User: The target is an HTH luxR-type domain-containing protein from Hahella.

Target sequence: MVTKGNDLPTVYRSAPAEDDLLPSLARLSGVPISIREAQTIGLWLCGLSAKESSQVLGLSPRTVETYRENIKNKFSITNKIKFFDLLIRNKLHIPLVLMGGSYITEYQSNHQDQPLQATG

Starting nanobody, numbered sequentially: QVQLVESGGGLVQAGGSLRLSCAASGSISNAVLMGWYRQAPGKERELVAAITGGDIIAYADSVKGRFTISRDNAKNTVYLQMNSLKPEDTAVYYCNFNTREDDGGKSGIYSYWGKGTPVTVSS

In silico complex, binder last:
Amino acid sequence: MVTKGNDLPTVYRSAPAEDDLLPSLARLSGVPISIREAQTIGLWLCGLSAKESSQVLGLSPRTVETYRENIKNKFSITNKIKFFDLLIRNKLHIPLVLMGGSYITEYQSNHQDQPLQATG
Amino acid sequence: QVQLVESGGGLVQAGGSLRLSCAASGSISNAVLMGWYRQAPGKERELVAAITGGDIIAYADSVKGRFTISRDNAKNTVYLQMNSLKPEDTAVYYCNFNTREDDGGKSGIYSYWGKGTPVTVSS
């Protein structure tokens, strides 16, 4: 087992149905959804703040907030809870949470001395 | 610092059931993501089941309908009920907690792993 610090080794790349995720999101929203947007949704479903998500994605927290607003607009939903419920009813939360989880654990493997910042 | 102790693994015949437990040394109410991963010899580790701090639950396609993840915040424990086990489920199963912590002025999300519990499903 090869890890940095307390992490277990090897790649955490889950293989969700990635070929189906972006098309499925696009069918639900009616417009194209980028991989960056899907990553943002996944981290959001995992409960990360905009600041925490920005660190995982290499973005500013303001950029993540803009992504979140643009995503809600693409789905014609202004309420986070209703948006998450829409994803859950359509079973899209499963690949999205799996995607988000893999990015969190990969970030920790690469930044052992700098955990994600929770405050913002 | 959170320590995780898995239990409930072992040898079981195909079609049987096992219940894995992952007991945390501290409160799991701060967890953003908790889950079970597994790794078979020669394969990459895969996420099997996850539960978020908001109780959003996700399963890998290979275990849907057979496995159930749950948690008990009072006991600081996450469970994986594994039913209708198949030889393909043979792996070492690891629990993972990702928790918010204030570590002496360094707030952040910390990732913790158990040591793993082996599961062998015989035909």

Advisor: All structures and binding effects here are computed predictions, not measurements.

User: Is the effect of the binder swap Thr52→Leu on affinity positive, negative, or null?

Advisor: Strongly negative, as predicted. Thr52 in CDR2 rests against the target's Val97, and the mutant has no reliable placement. Leucine may be too bulky here.

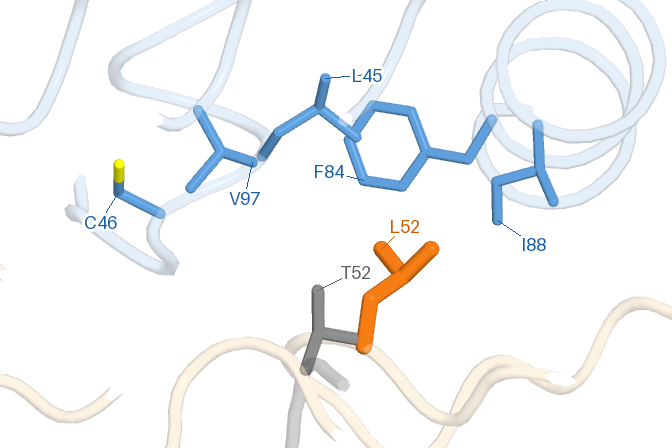
Thr52→Leu, with the old side chain gray, the new one orange, and target residues including Cys46, Ile88 and Val97 blue. Throughout, dashed lines are the polar contacts of just the one model drawn; a bond that most other predictions lack is treated as absent in the text.

User: Does the nanobody bind better with Val32→Phe and Asn98→Ile?

Advisor: No, it is predicted to bind far worse. Val32 in CDR1 only grazes the target's Cys46 and Leu48, and Asn98 in CDR3 grazes its Ile104 and Thr105. The mutant's pose is uncertain, and neither swap can be blamed alone.

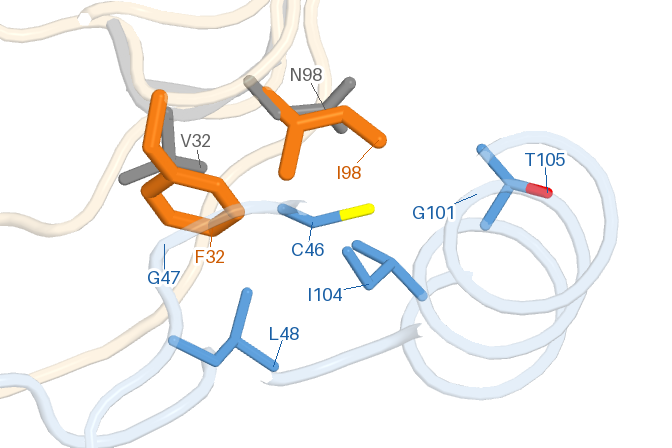
Val32→Phe and Asn98→Ile on the baseline pose, near target Cys46, Leu48, Ile104 and Thr105.

User: Is Ile109→Glu a gain or a loss for binding?

Advisor: Seemingly a large loss, going by the prediction. Ile109 in CDR3 lies against target Leu48, Glu52 and Leu116, while its backbone hydrogen-bonds to target Gln108 and Leu116. The mutant fails to dock convincingly, plausibly because glutamate sacrifices nonpolar contact and repels Glu52.

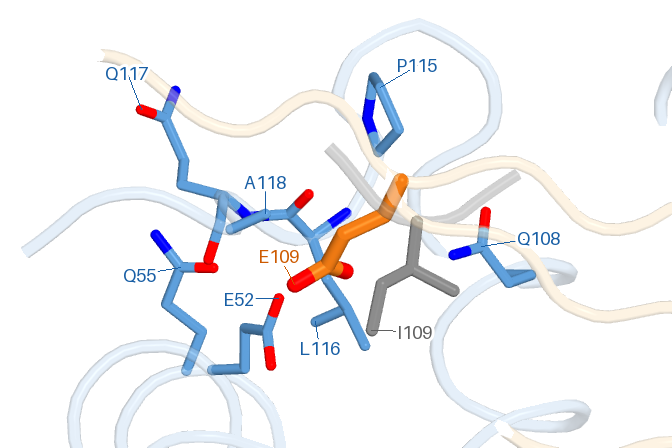
Ile109→Glu on the baseline pose, near target Glu52, Gln108 and Leu116.

User: True or false: with Ala50→Leu, the nanobody no longer binds as well as the baseline.

Advisor: False; predicted binding is far better, and this mutant becomes the baseline. Ala50 in CDR2 hardly reaches target Val97, whereas leucine settles against both Val97 and Leu98, probably filling space over this hydrophobic patch. Elsewhere, binder Val32 gains contact with target Gly47, and binder Ile57 loses its backbone hydrogen bond to target His93.

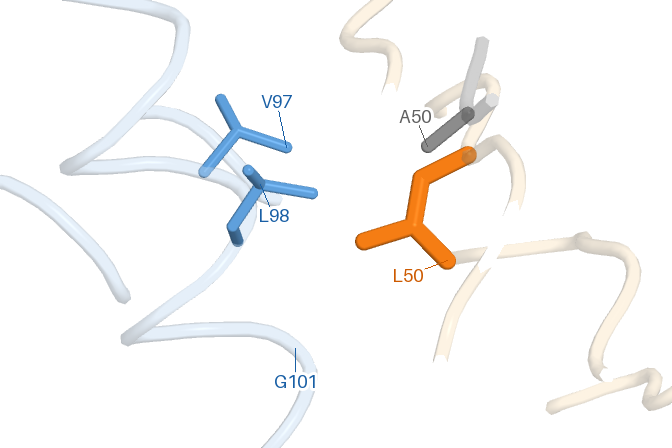
Ala50→Leu beside target Val97, Leu98 and Gly101.

User: If Gly108→Phe were made, would binding suffer?

Advisor: No, it is expected to improve, so the swap joins the baseline. Neither residue at this CDR3 position touches the target consistently, so the contacts don't explain the gain.

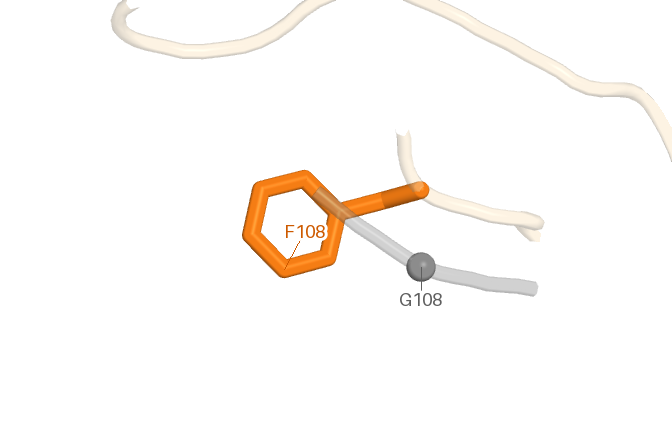
Gly108→Phe, with no target residue close enough to draw.

User: If we make Tyr110→Arg, do we lose affinity?

Advisor: No, predicted affinity is about the same. Both side chains at this CDR3 position merely brush target Gln108, which suggests little is at stake. The baseline keeps tyrosine.

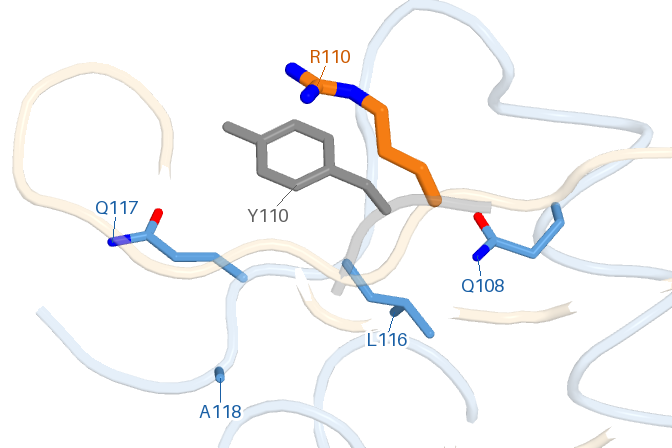
Tyr110→Arg near target Gln108, Leu116 and Gln117.

User: Is the effect of Leu33→Gln positive, negative, or null?

Advisor: The computed effect is strongly negative. Leu33 in CDR1 presses against target Cys46, and the mutant finds no dependable pose. A polar amide probably suits that nonpolar contact poorly.

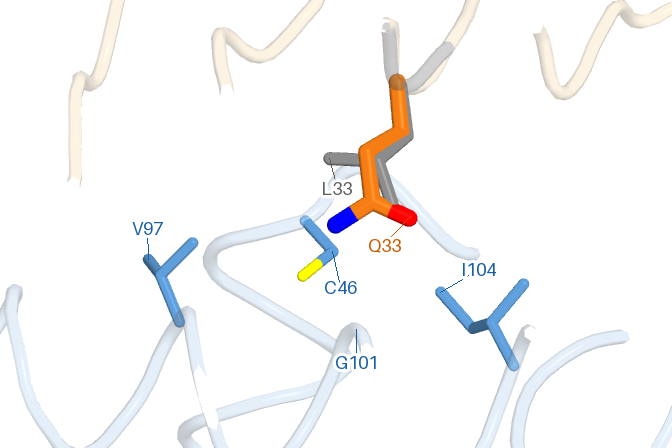
Leu33→Gln on the baseline pose, near target Cys46, Val97 and Ile104.

User: Does the nanobody bind better with Arg100→Asp?

Advisor: No, modelled binding is far worse. Arg100 in CDR3 forms a salt bridge with target Glu52 and a hydrogen bond to the backbone of target Gly47. Aspartate is shorter and carries the same charge as Glu52, which likely explains why the mutant cannot be placed reliably.

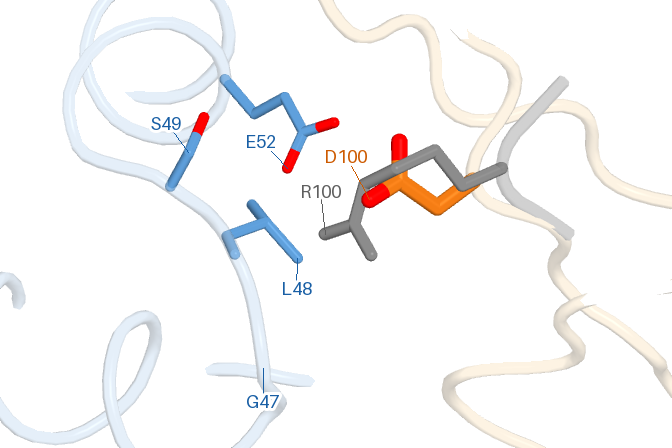
Arg100→Asp on the baseline pose, near target Gly47 and Glu52.

User: Would you call Thr52→Ile a gain or a loss?

Advisor: A large predicted loss. In this baseline Thr52 leans on target Cys46, and with isoleucine the docking becomes uncertain. As leucine also fares badly, the site seems to need threonine's small size, its hydroxyl, or both.

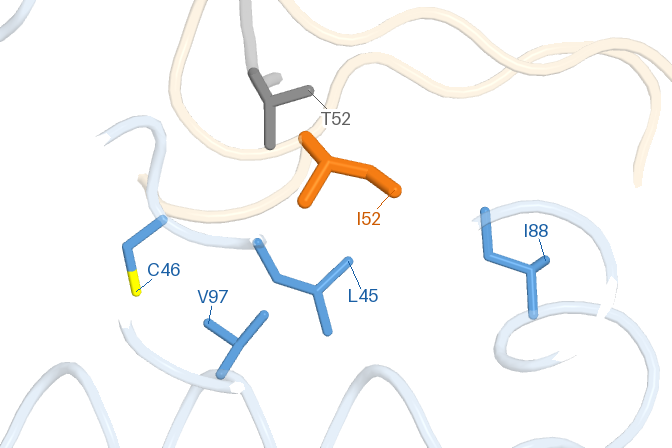
Thr52→Ile among target Leu45, Cys46, Ile88 and Val97.

User: True or false: with Leu33→Met and Ile109→His, binding falls below the baseline.

Advisor: True, it is predicted to fall far below. Binder Leu33 meets target Cys46, and binder Ile109 meets target Leu48 and Glu52. No trustworthy pose emerges for the mutant. Both sites may prefer branched aliphatic shapes, though the effects can't be separated.

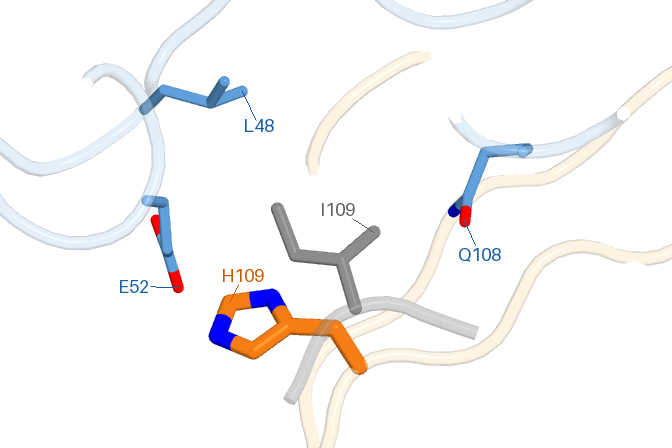
Ile109→His on the baseline pose, near target Leu48, Glu52 and Gln108.

User: Would binding suffer with Leu33→Phe and Ile109→Asp?

Advisor: Yes, modelled binding suffers greatly. The same contacts are at stake, and again the pose is unresolved. The ring may crowd target Cys46, or aspartate may repel target Glu52.

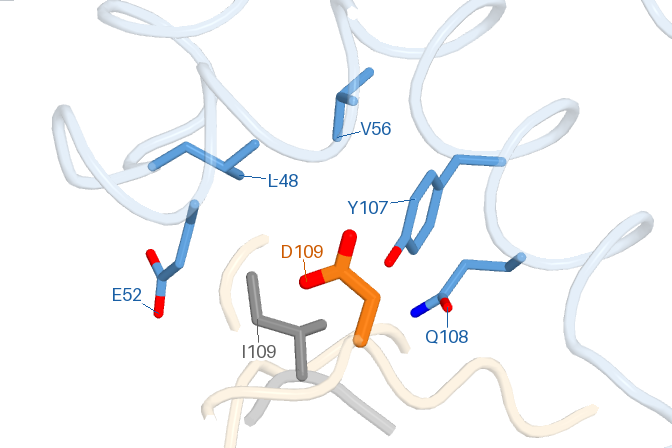
Ile109→Asp on the baseline pose, near target Leu48, Glu52 and Gln108.

User: If we make Tyr110→Phe, do we lose affinity?

Advisor: No, computed affinity holds roughly steady. The binder trades a glancing touch on target Gln108 for contact with target Pro115, while its Ile109 loses contact with target Leu48. These changes may cancel out, and the baseline stays.

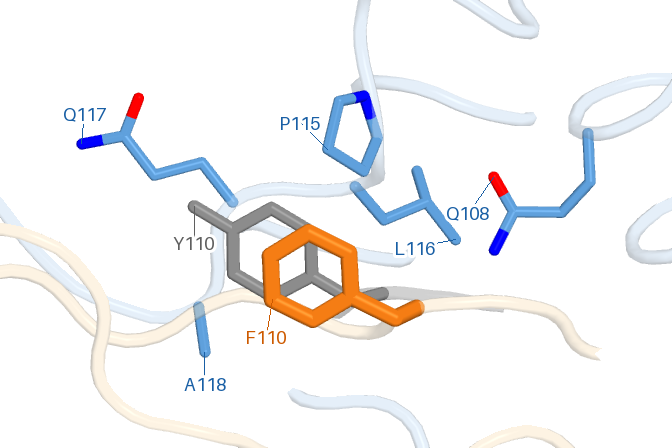
Tyr110→Phe near target Gln108 and Pro115.

User: Is the effect of Leu50→Glu with Tyr112→Phe positive, negative, or null?

Advisor: Strongly negative, by the prediction. Glu50 still touches target Val97 and forms a salt bridge with target Arg13, but loses target Leu98. The pose shifts: binder Tyr37 hydrogen-bonds to Arg13 instead of target Thr105, and binder Val32 and Leu33 leave target Gly47 and Cys46. Position 112 in CDR3 makes no steady contact either way, so charge on the hydrophobic patch is the likelier cause, though it isn't tested alone.

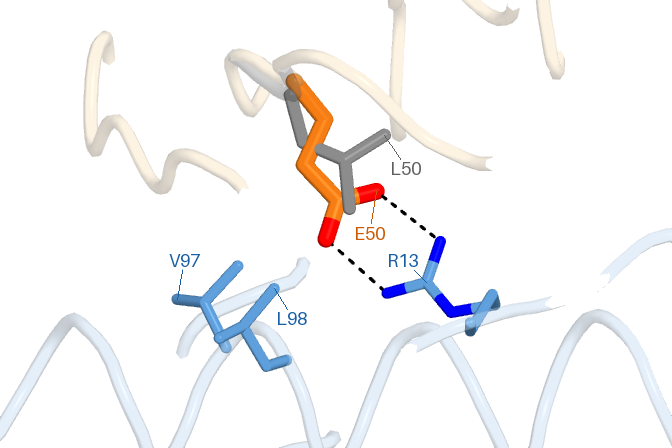
Leu50→Glu near target Arg13, Val97 and Leu98, with the old binder laid onto the new pose.

User: Does the nanobody bind better with Ala58→His and Tyr110→Ile?

Advisor: No, it is expected to bind far worse. Ala58 in CDR2 nestles among target Ile94, Val97 and Leu98, while binder Tyr110 only skims target Gln108. The mutant lacks a credible pose, perhaps because histidine doesn't fit, though either swap could contribute.

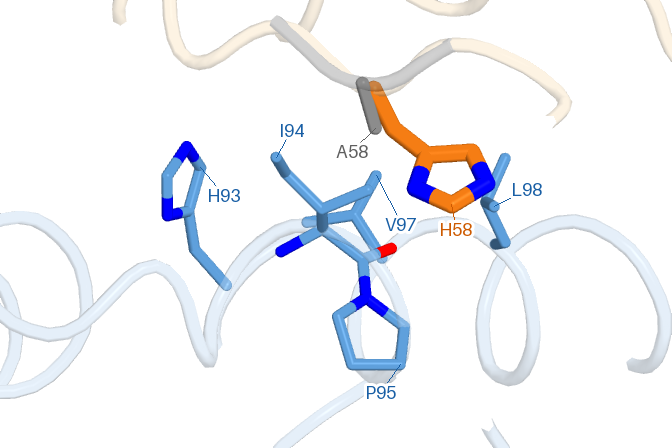
Ala58→His on the baseline pose, near target Ile94, Val97 and Leu98.

User: Is Tyr59→Ser with Ile109→Leu a gain or a loss, in your view?

Advisor: A predicted gain, and both swaps enter the baseline. Position 59 in CDR2 grazes target Ile94 and Leu98 before and after. Binder Leu109 keeps contact with target Glu52, trades target Leu48 for Leu116, and makes a backbone hydrogen bond with Leu116 instead of target Gln108. Binder Ser111 now hydrogen-bonds to Gln108 rather than resting on it. CDR3 may be better seated, but neither swap earns the credit alone.

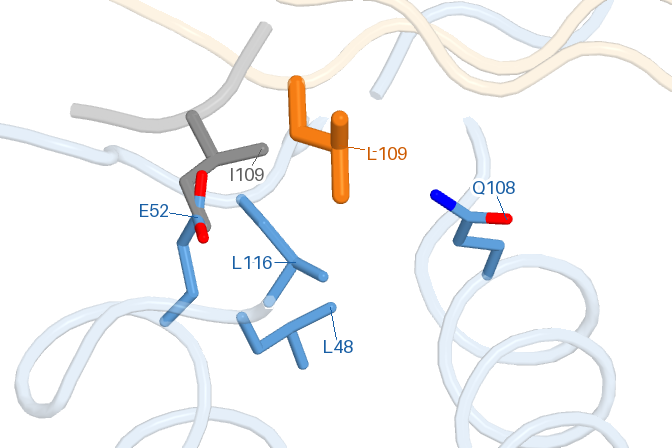
Ile109→Leu among target Leu48, Glu52, Gln108 and Leu116.

User: True or false: with Ala58→Phe and Arg100→Ile, the nanobody binds less well than the baseline.

Advisor: True, far less well as modelled. The mutant has no settled placement. Phenylalanine probably crowds target Ile94, Val97 and Leu98, and isoleucine cannot reproduce arginine's bonds to target Gly47 and Glu52. Either might be enough.

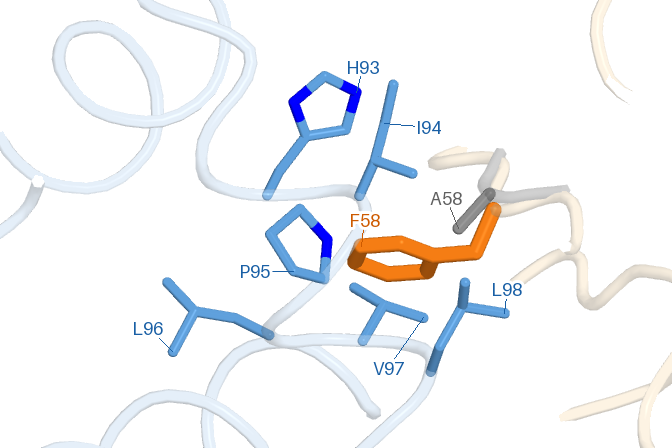
Ala58→Phe on the baseline pose, near target Ile94, Val97 and Leu98.

User: Would binding suffer with Phe108→Tyr and Tyr110→Leu?

Advisor: No, it is predicted to hold about steady, and the baseline is unchanged. Binder Phe108 now lies against target Pro115 and Gln117, and binder Tyr110 against Pro115. The replacements preserve those contacts.

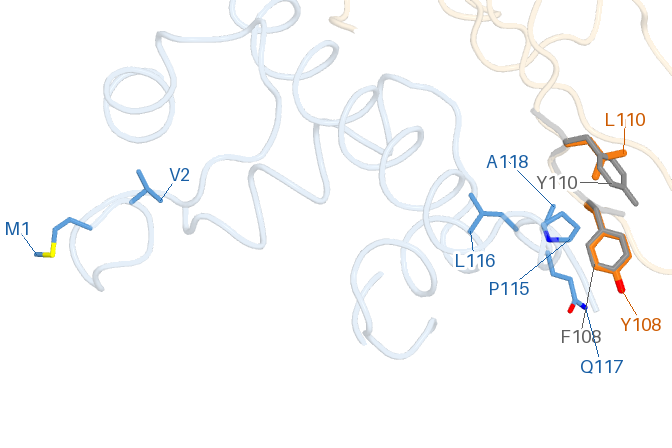
Phe108→Tyr and Tyr110→Leu near target Pro115 and Gln117.

User: Which design comes out best, and what does this target want from a binder?

Advisor: The best carries Ala50→Leu, Tyr59→Ser, Gly108→Phe and Ile109→Leu. Its interface is confidently modelled, and it is predicted to bind far better than the start.

Final sequence: QVQLVESGGGLVQAGGSLRLSCAASGSISNAVLMGWYRQAPGKERELVALITGGDIIASADSVKGRFTISRDNAKNTVYLQMNSLKPEDTAVYYCNFNTREDDGGKSFLYSYWGKGTPVTVSS

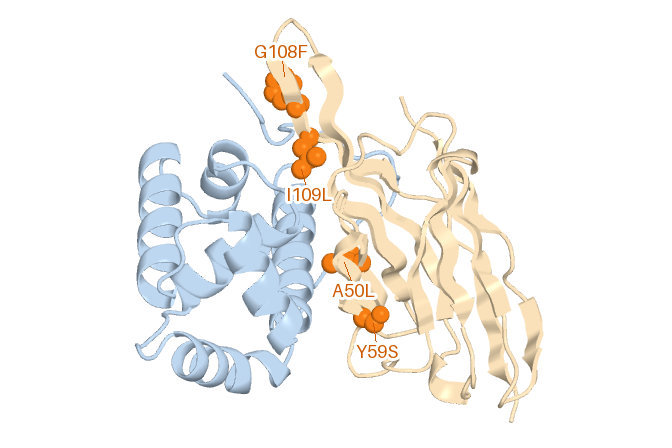
The final complex, with the target pale blue, the binder pale orange and side chains that differ from the start as orange spheres.

The predictions favor a close hydrophobic fit over target Ile94, Val97 and Leu98, with leucine at binder position 50 and, apparently, a small residue like alanine at 58. They favor keeping binder Leu33 and Thr52 against target Cys46, and binder Arg100 to engage target Glu52 and Gly47.

Further along CDR3, they favor leucine or isoleucine at 109 and an aromatic ring at 108, while 110 tolerates varied side chains. They argue against acidic residues at binder positions 100, 109 and probably 50, glutamine at 33, larger aliphatic residues at 52 and, on the evidence of paired swaps only, rings at 58.